A binder for the ribonuclease P protein component from Betaproteobacteria faced a chemically mixed surface. Nonpolar side chains that favor burial lay among lysines, arginines and exposed backbone groups, which give up water readily only when offered a polar partner.

Target sequence: MNFKFPSELRLLKTDDFSSVFNFRKRISGATLVINYRNNPLQYARLGLVVSKKVAKLSVDRNYMRRVLKELFRRNKANFSHLDLVIRPQKPFSHKNFNEIVQEFDMLIGKLKNK

Starting minibinder, 66 residues: MEYDLTEPGVEAVLQPAKGGRKLLWIIKPDSMYGLEISEETAERMVRYIRRRYGIPVDIDEHEADQ

Predicted structure:
Amino acid sequence: MNFKFPSELRLLKTDDFSSVFNFRKRISGATLVINYRNNPLQYARLGLVVSKKVAKLSVDRNYMRRVLKELFRRNKANFSHLDLVIRPQKPFSHKNFNEIVQEFDMLIGKLKNK
Amino acid sequence: MEYDLTEPGVEAVLQPAKGGRKLLWIIKPDSMYGLEISEETAERMVRYIRRRYGIPVDIDEHEADQ
């Protein structure tokens, strides 16, 4: 893979970073986006990105992180050696928890044959 | 992989990483990538991205869970 930065980002030297993570595969639903990649491990790894663009208040972002972390924990056996980064693209709350669970289950079904 | 910060829909998020390092996410409509960098390098890149491209960099104090 050729990692060439634009000229304005050439401030990075080889010794300025220890790792580069590329997540070129994506699936999404109405609320959630999952970027994923194969990993050489025998277990899944999770990253969560909940931006202030999605929810201004940290309490709301923390709720969303807690829900997504729990759904991942309940389903991690279904992630065939994958690294996942999960991001809501719009806010969700307790009021639509069941919808989020259903969406998560649908997305996981698409991933488990990987 | 080409990184074009002038492309519409690009977002940036900075998160803590282990060992006092930072993880800079560049998020595009179809893909995303993360750079694990020193805190010093992260401060320079955040300042540069904000000033040169006008892209807000979201500072998230939560670590990515493993």
């Amino acid at each position: 893979m050729n990692f060439k930065f634009p000229s304005e980002l050439r401030l990075l030297k080889t010794d300025d970073f220890s790792s580069v993570f590329n997540f070129r595969k994506r699936i999404s639903g109405a609320t959630l986006v999952i970027n994923y990649r194969n990993n050489p491990l025998q277990y899944a790894r999770l990253g969560l990105v909940v931006s202030k663009k999605v929810a201004k208040l940290s309490v709301d972002r923390n709720y969303m992180r807690r829900v997504l972390k729990e759904l991942f924990r309940r389903n991690k056996a279904n992630f065939s050696h994958l690294d996942l980064v999960i991001r809501p693209q719009k806010p969700f709350s307790h009021k639509n928890f069941n919808e989020i669970v259903q969406e998560f289950d649908m997305l996981i079904g698409k991933l488990k044959n990987k | 992989m080409e990184y074009d910060l002038t492309e519409p829909g690009v977002e940036a998020v900075l998160q803590p990483a282990k060992g006092g390092r930072k993880l800079l996410w560049i998020i595009k409509p179809d893909s995303m990538y993360g750079l694990e960098i020193s805190e010093e390098t992260a401060e320079r890149m955040v300042r540069y991205i904000r000033r040169r491209y006008g892209i807000p960099v979201d500072i998230d104090e939560h670590e990515a869970d493993q």

All structures and binding outcomes here were computed, and none was tested by experiment. Each trial made replacements in the best design so far, called the parent.

## Trial 1: D4M

The binder's loop residue D4 had no lasting contact with the target. Once D4M was introduced, the design was predicted to bind neither more tightly nor more weakly. The methionine rested against target F3 and P6, but this added contact apparently contributed little, and the parent was kept.

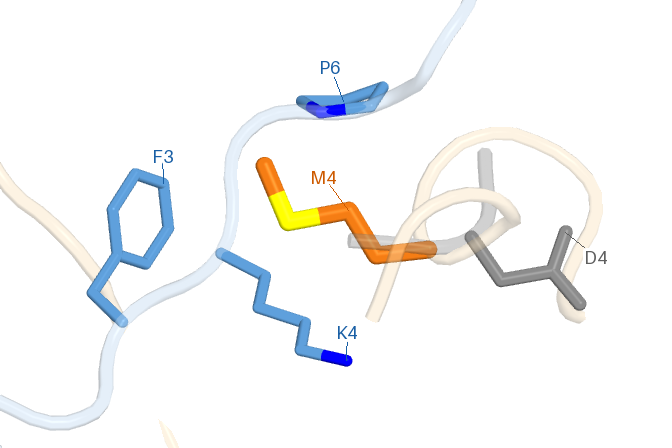
D4M beside target F3, K4 and P6, with the old side chain gray, the new one orange and target residues blue. In every panel, a dashed line is a polar contact in that particular model; some don't hold up in repeat predictions, and the text doesn't count them.

## Trial 2: M1I/R21A/L35E

In the parent, loop residue M1 shared a backbone hydrogen bond with target N2, R21 on strand 2 bonded to target S18, and L35 on strand 3 lay against target F5 and V20. M1I/R21A/L35E appeared highly detrimental to predicted binding and was discarded. No reliable complex was obtained. Burying a charge at binder position 35 was a plausible cause, though the other replacements could have contributed.

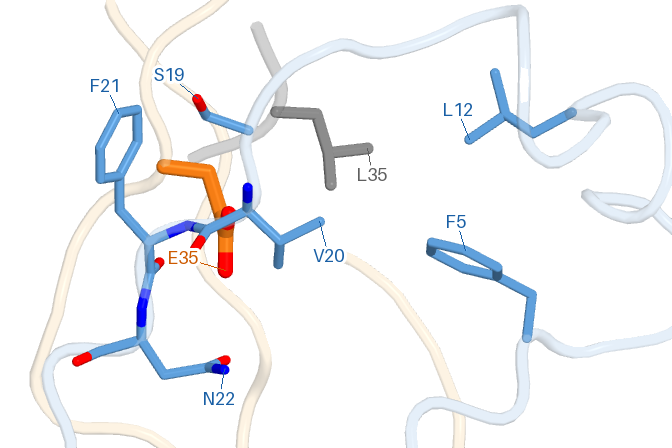
L35E, overlaid on the parent's pose, near target F5 and V20.

## Trial 3: M1E/D30S/L35A

This trial again changed binder M1 and L35, along with loop residue D30, which grazed target R24, R26 and N35. The binder with M1E/D30S/L35A roughly matched the parent in predicted binding and was not adopted. Its E1 had no stable partner, S30 remained peripheral, and M32 and E36 lost some packing, while A35 met target F17. In this combination, a small nonpolar residue seemed sufficient at position 35.

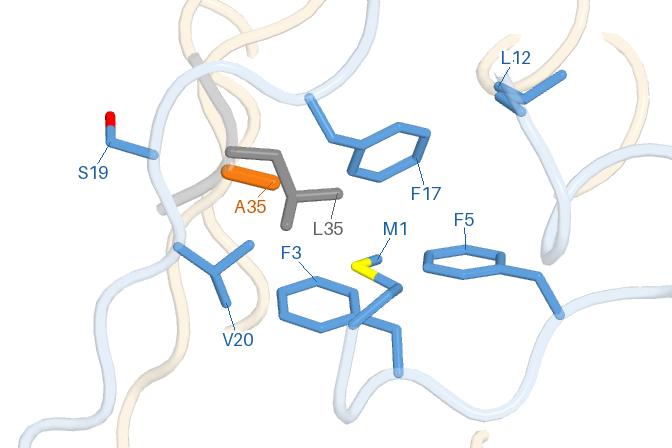
L35A among target F5, F17 and V20.

## Trial 4: E2W/I27D/Y48H

The binder's loop residue E2 brushed target K4, I27 on strand 2 leaned on target R87, and Y48 in the helix covered target E8 and L9. With E2W/I27D/Y48H, the modelled association seemed to hold, and the parent stayed.

The binder shifted, with W2 against target L11 and K13, D27 forming salt bridges to target R26 and R87, and H48 bonding to the backbone of target L9. Losses elsewhere, including the hydrogen bond from binder E36 to target S18, may have offset these gains.

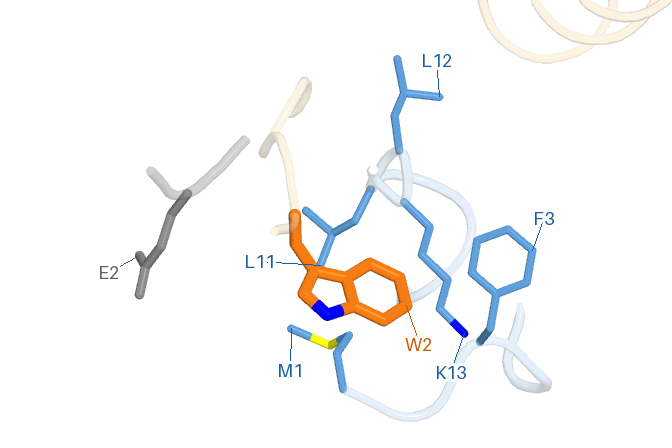
E2W near target L11 and K13, with the parent overlaid on the new pose.

## Trial 5: Y3I/R21Y/D58F

Binder Y3, in a loop, touched target F5, and R21 bonded to target S18. On strand 4, D58 lay against target S51 and K52, bonding to the latter's backbone. Following Y3I/R21Y/D58F, the complex showed improved binding in the prediction, and this variant became the parent.

Its I3 only skimmed the target, but Y21 packed against target S18 and F58 against target K53. Binder M1, E11 and V13 also gained contact with target V20, K53 and S51, respectively. A phenyl ring can cover the hydrocarbon part of a lysine, which may have helped, but no replacement could be credited individually.

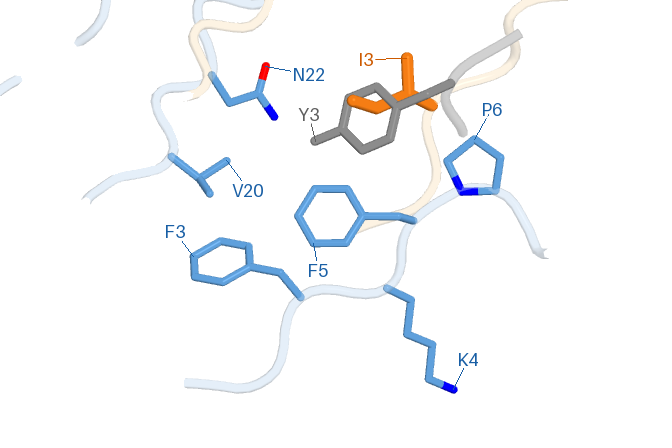
Y3I beside target K4, F5 and P6.

## Trial 6: L5E/Y33W/D60N

The parent's loop residue L5 touched target P6, and Y33 on strand 3 touched target N22. On strand 4, D60 lay against target V50 and S51, bonded to the V50 backbone and formed a salt bridge with target R65. Here L5E/Y33W/D60N sharply lowered predicted binding and was rejected.

Binder W33 reached target V20 as well as N22, but E5 lost contact and N60 only grazed target V50. Neutralizing the aspartate was a likely cost, although it was not tested separately.

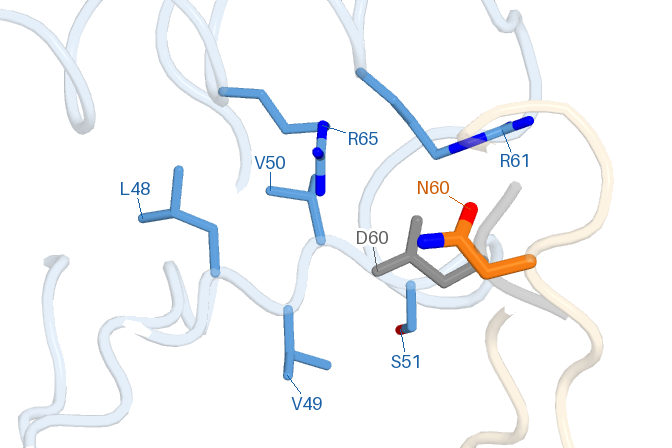
D60N near target V50, S51 and R65.

## Trial 7: D60Y

Next, binder D60 alone, the partner of target V50 and R65, was exchanged for tyrosine. Once D60Y was introduced, the design became a far weaker binder in the prediction and was set aside. It could not be placed reliably on the target. A bulky neutral ring presumably could not replace a compact carboxylate serving both backbone and arginine.

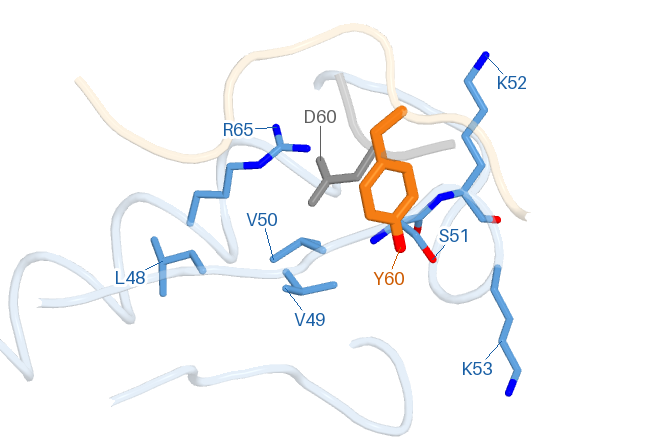
D60Y, overlaid on the parent's pose, near target V50, S51 and R65.

## Trial 8: M32Q

On binder strand 3, M32 paired its backbone with target F23 and laid its side chain against target N35 and V85. M32Q appeared severely detrimental to computed binding and was dropped. No dependable binding geometry emerged. Since glutamine is similar in length and offers the same backbone, the likely difficulty was its polar amide beside the target's valine.

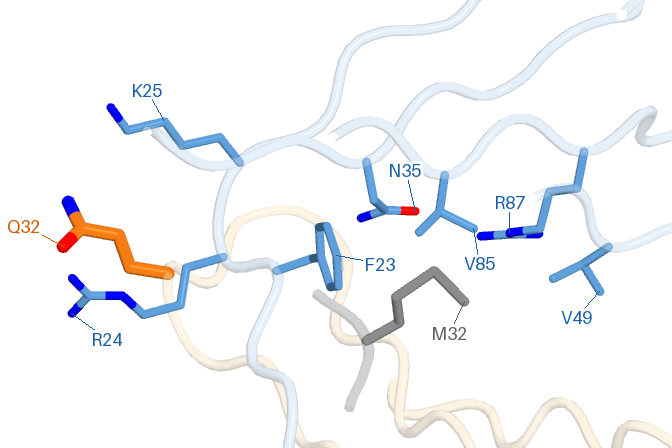
M32Q, overlaid on the parent's pose, near target F23, N35 and V85.

## Trial 9: E36K/M45I/I59V

Binder E36, on strand 3, bonded to target S18 and S19 through both backbone and side chain. In the helix, M45 touched target L9 and L12, while I59 on strand 4 paired with the backbone of target K52. The binder with E36K/M45I/I59V was predicted to underperform the parent greatly and was not retained. Its placement was uncertain, so the charge reversal could not be distinguished from the packing changes as a cause.

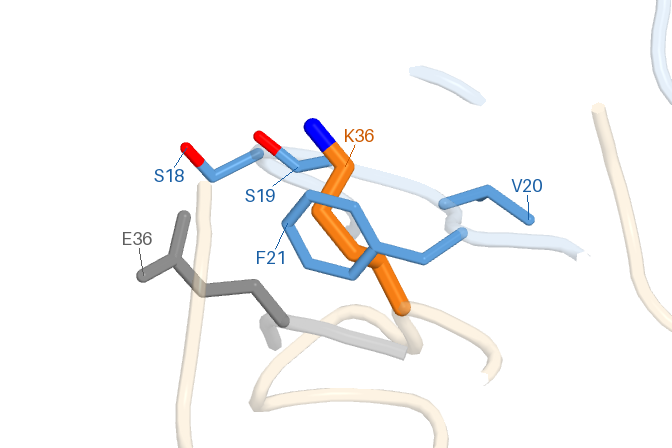
E36K, overlaid on the parent's pose, near target S18 and S19.

## Trial 10: L35S

In this parent, L35 rested on target V20. With L35S, the modelled association seemed to deteriorate steeply, leaving no trustworthy complex, and leucine was kept. Alanine had been tolerated in trial 3, albeit with other replacements, so polarity was a likelier explanation than small size. The glutamate variant of trial 2 fitted the same reading.

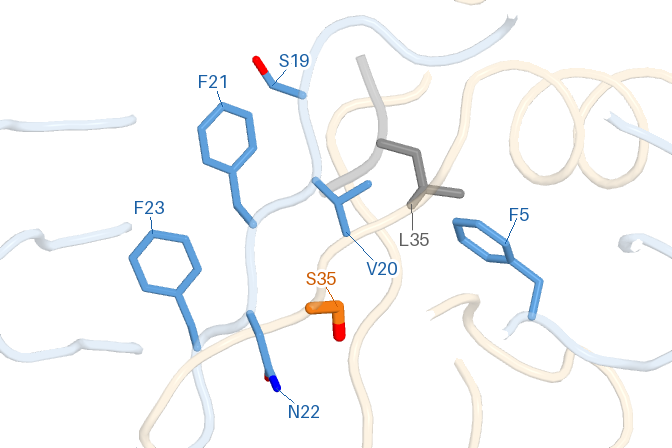
L35S, overlaid on the parent's pose, near target F5 and V20.

## Trial 11: H62Q

The binder's loop residue H62 lay along target R65. Following H62Q, the complex showed essentially unchanged predicted binding, and the parent stood. Glutamine instead formed a hydrogen bond to the backbone of target L48, apparently an even exchange.

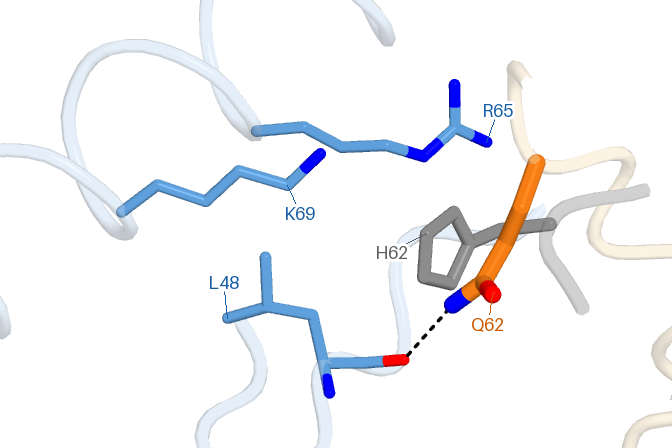
H62Q among target L48, R65 and K69.

## Trial 12: E36I

Binder E36, hydrogen bonded to target S18 and S19, was now replaced on its own. Here E36I greatly lowered predicted binding and was not carried forward. No convincing arrangement of the two proteins resulted. Isoleucine cannot form side-chain hydrogen bonds, and this particular parent may have depended on them.

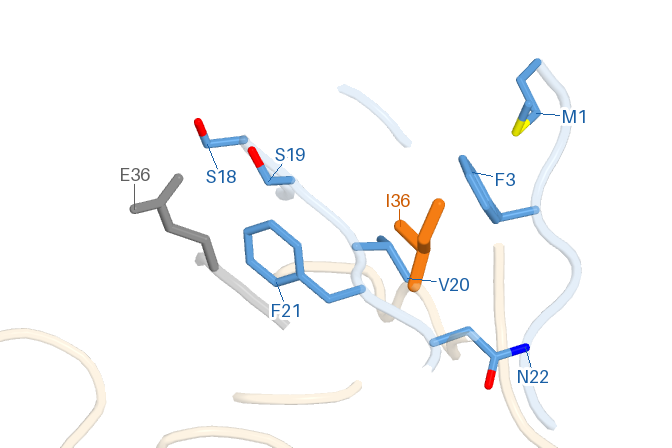
E36I, overlaid on the parent's pose, near target S18, S19 and F21.

## Trial 13: Q15F/S31L/M45F

Binder Q15, on strand 1, bonded to the backbone of target L48. S31 on strand 3 lightly brushed target F23, R24 and N35, and M45 contacted target L9 and L12. Once Q15F/S31L/M45F was introduced, expected binding became much weaker, and the variant was discarded. With no reliable structure, the loss of glutamine's hydrogen bond and crowding by the new rings remained only possible explanations.

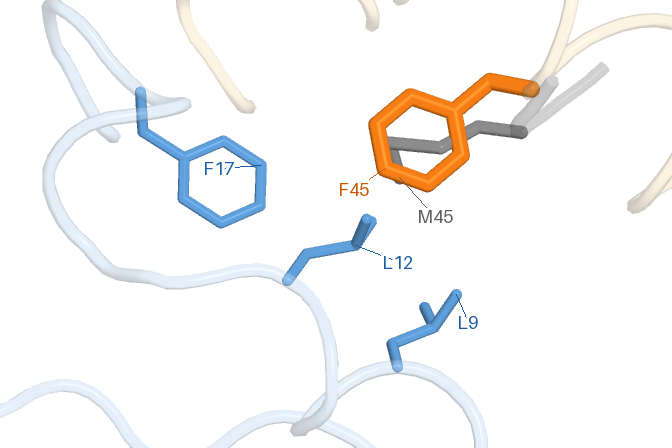
M45F, overlaid on the parent's pose, near target L9, L12 and F17.

## Trial 14: R44E/M45I/F58L

In the binder's helix, R44 just reached target L12 and M45 met target L9 and L12, while F58 on strand 4 covered target K53. R44E/M45I/F58L appeared strongly detrimental to predicted binding and was rejected.

Binder E44 had no persistent contact, I45 met target F17 instead of the leucines, and L58 only skimmed target S51 and K53. Binder E11 and V13 also lost the packing gained in trial 5. Loosening at both patches may have been responsible.

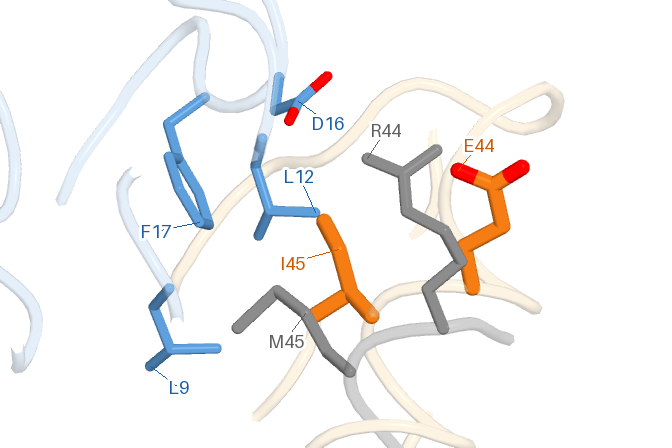
M45I and R44E near target L9, L12, D16 and F17.

## Trial 15: M32S/I37Y/M45W

Three nonpolar binder residues changed together: M32, against target N35 and V85; I37 on strand 3, against target F17; and M45, against target L9 and L12. The binder with M32S/I37Y/M45W fell far short of the parent in computed binding and was dropped.

In a shifted pose, S32 kept its backbone bond but lost target V85, Y37 lay on target S18, and W45 met target F5 and L9. The backbone bond between binder I59 and target K52 disappeared. The combined changes in size probably disturbed the fit.

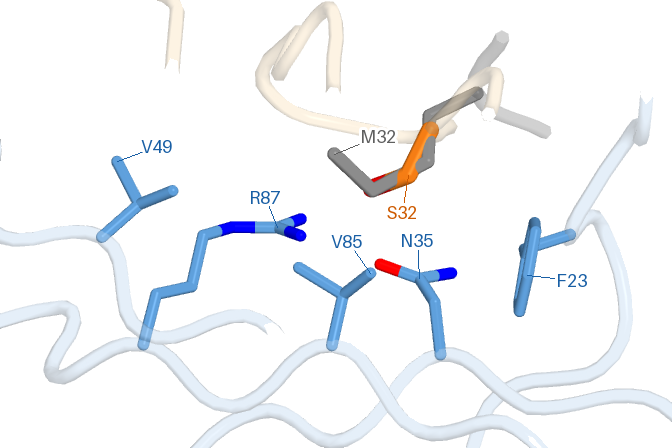
M32S beside target F23, N35 and V85.

## Trial 16: I37N

Binder I37, the partner of target F17, was changed to asparagine. With I37N, the predicted association seemed to deteriorate drastically, and the parent remained. No well-defined complex was found. The amide was probably a poor substitute for hydrocarbon against the phenyl ring.

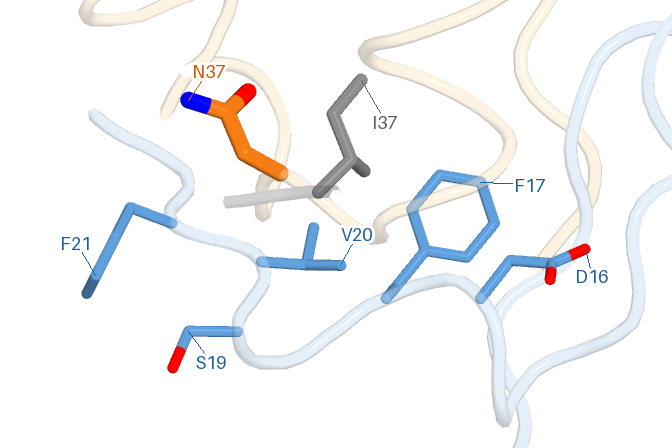
I37N, overlaid on the parent's pose, near target D16 and F17.

## Trial 17: S31I

Binder S31 made only glancing contact with target F23, R24 and N35. Following S31I, the complex showed improved computed binding, and the variant became the parent. Isoleucine settled against target R24, probably covering the hydrocarbon stem of the arginine as the small serine could not. This gain could be assigned to a single replacement.

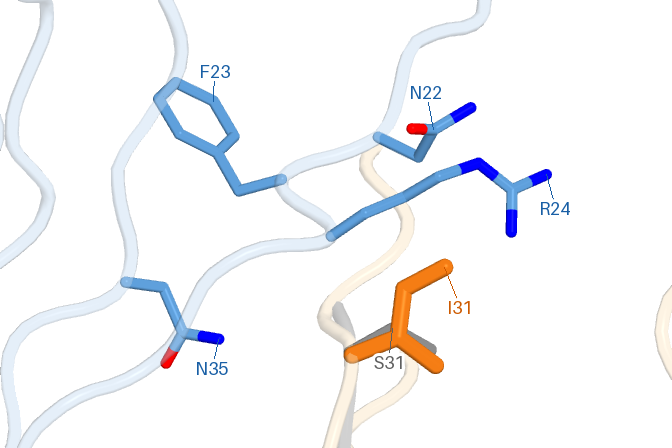
S31I among target N22, F23, R24 and N35.

## Trial 18: Y21R/E36I/I37Y

In the new parent, Y21 lay on target S18, E36 paired with the backbone of target S18 and S19 and made a further hydrogen bond to S19, and I37 touched target F17. Here Y21R/E36I/I37Y raised predicted binding and was adopted.

The restored binder R21 bonded to target S18, I36 kept the backbone pairing and packed against target F21, and Y37 lay on target F17. Binder Q66 gained contact with target K69, while M45 lost target L12. E36I had fared badly alone, as had I37Y in another combination, so their effects evidently depended on context. Arginine may have supplied polar bonding that the glutamate's removal took away.

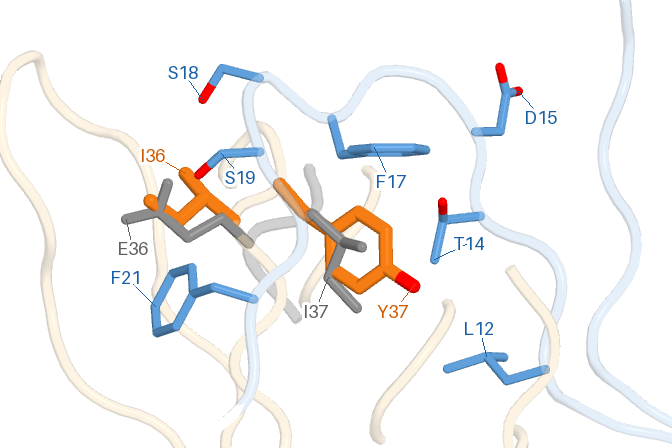
E36I and I37Y near target F17, S18, S19 and F21.

## The resulting design

The variant from trial 18 was the best overall, with far better predicted binding than the start. It carried Y3I/S31I/E36I/I37Y/D58F.

Final sequence: MEIDLTEPGVEAVLQPAKGGRKLLWIIKPDIMYGLIYSEETAERMVRYIRRRYGIPVFIDEHEADQ

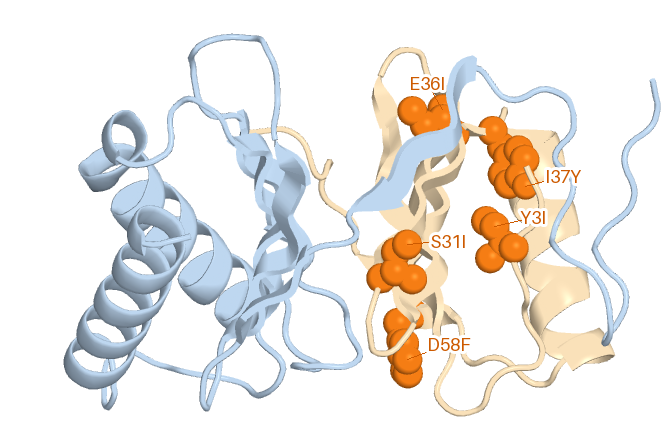
The final complex, with the target pale blue, the binder pale orange and side chains differing from the start as orange spheres.

The predictions favored a binder whose strand 3 paired with the backbone of target S18 to F23 and carried largely nonpolar side chains: I31 against target R24, M32 against target V85, a nonpolar residue at 35, and isoleucine or, in a suitable context, tyrosine at 37 against target F17. Binder position 36 suited glutamate, or isoleucine when accompanied by R21 and Y37. Binder L23 and W25, never varied, covered the nonpolar patch around target F21.

On strand 4, the predictions favored a small acidic residue at 60, facing target V50 and R65. Phenylalanine at 58 and the helix's methionine at 45 were also preferred, although that evidence came only from combined replacements. The changes to avoid were polar side chains at binder positions 32 and 35, a small amide at 37, loss of the carboxylate at 60, and isoleucine at 36 without supporting changes nearby.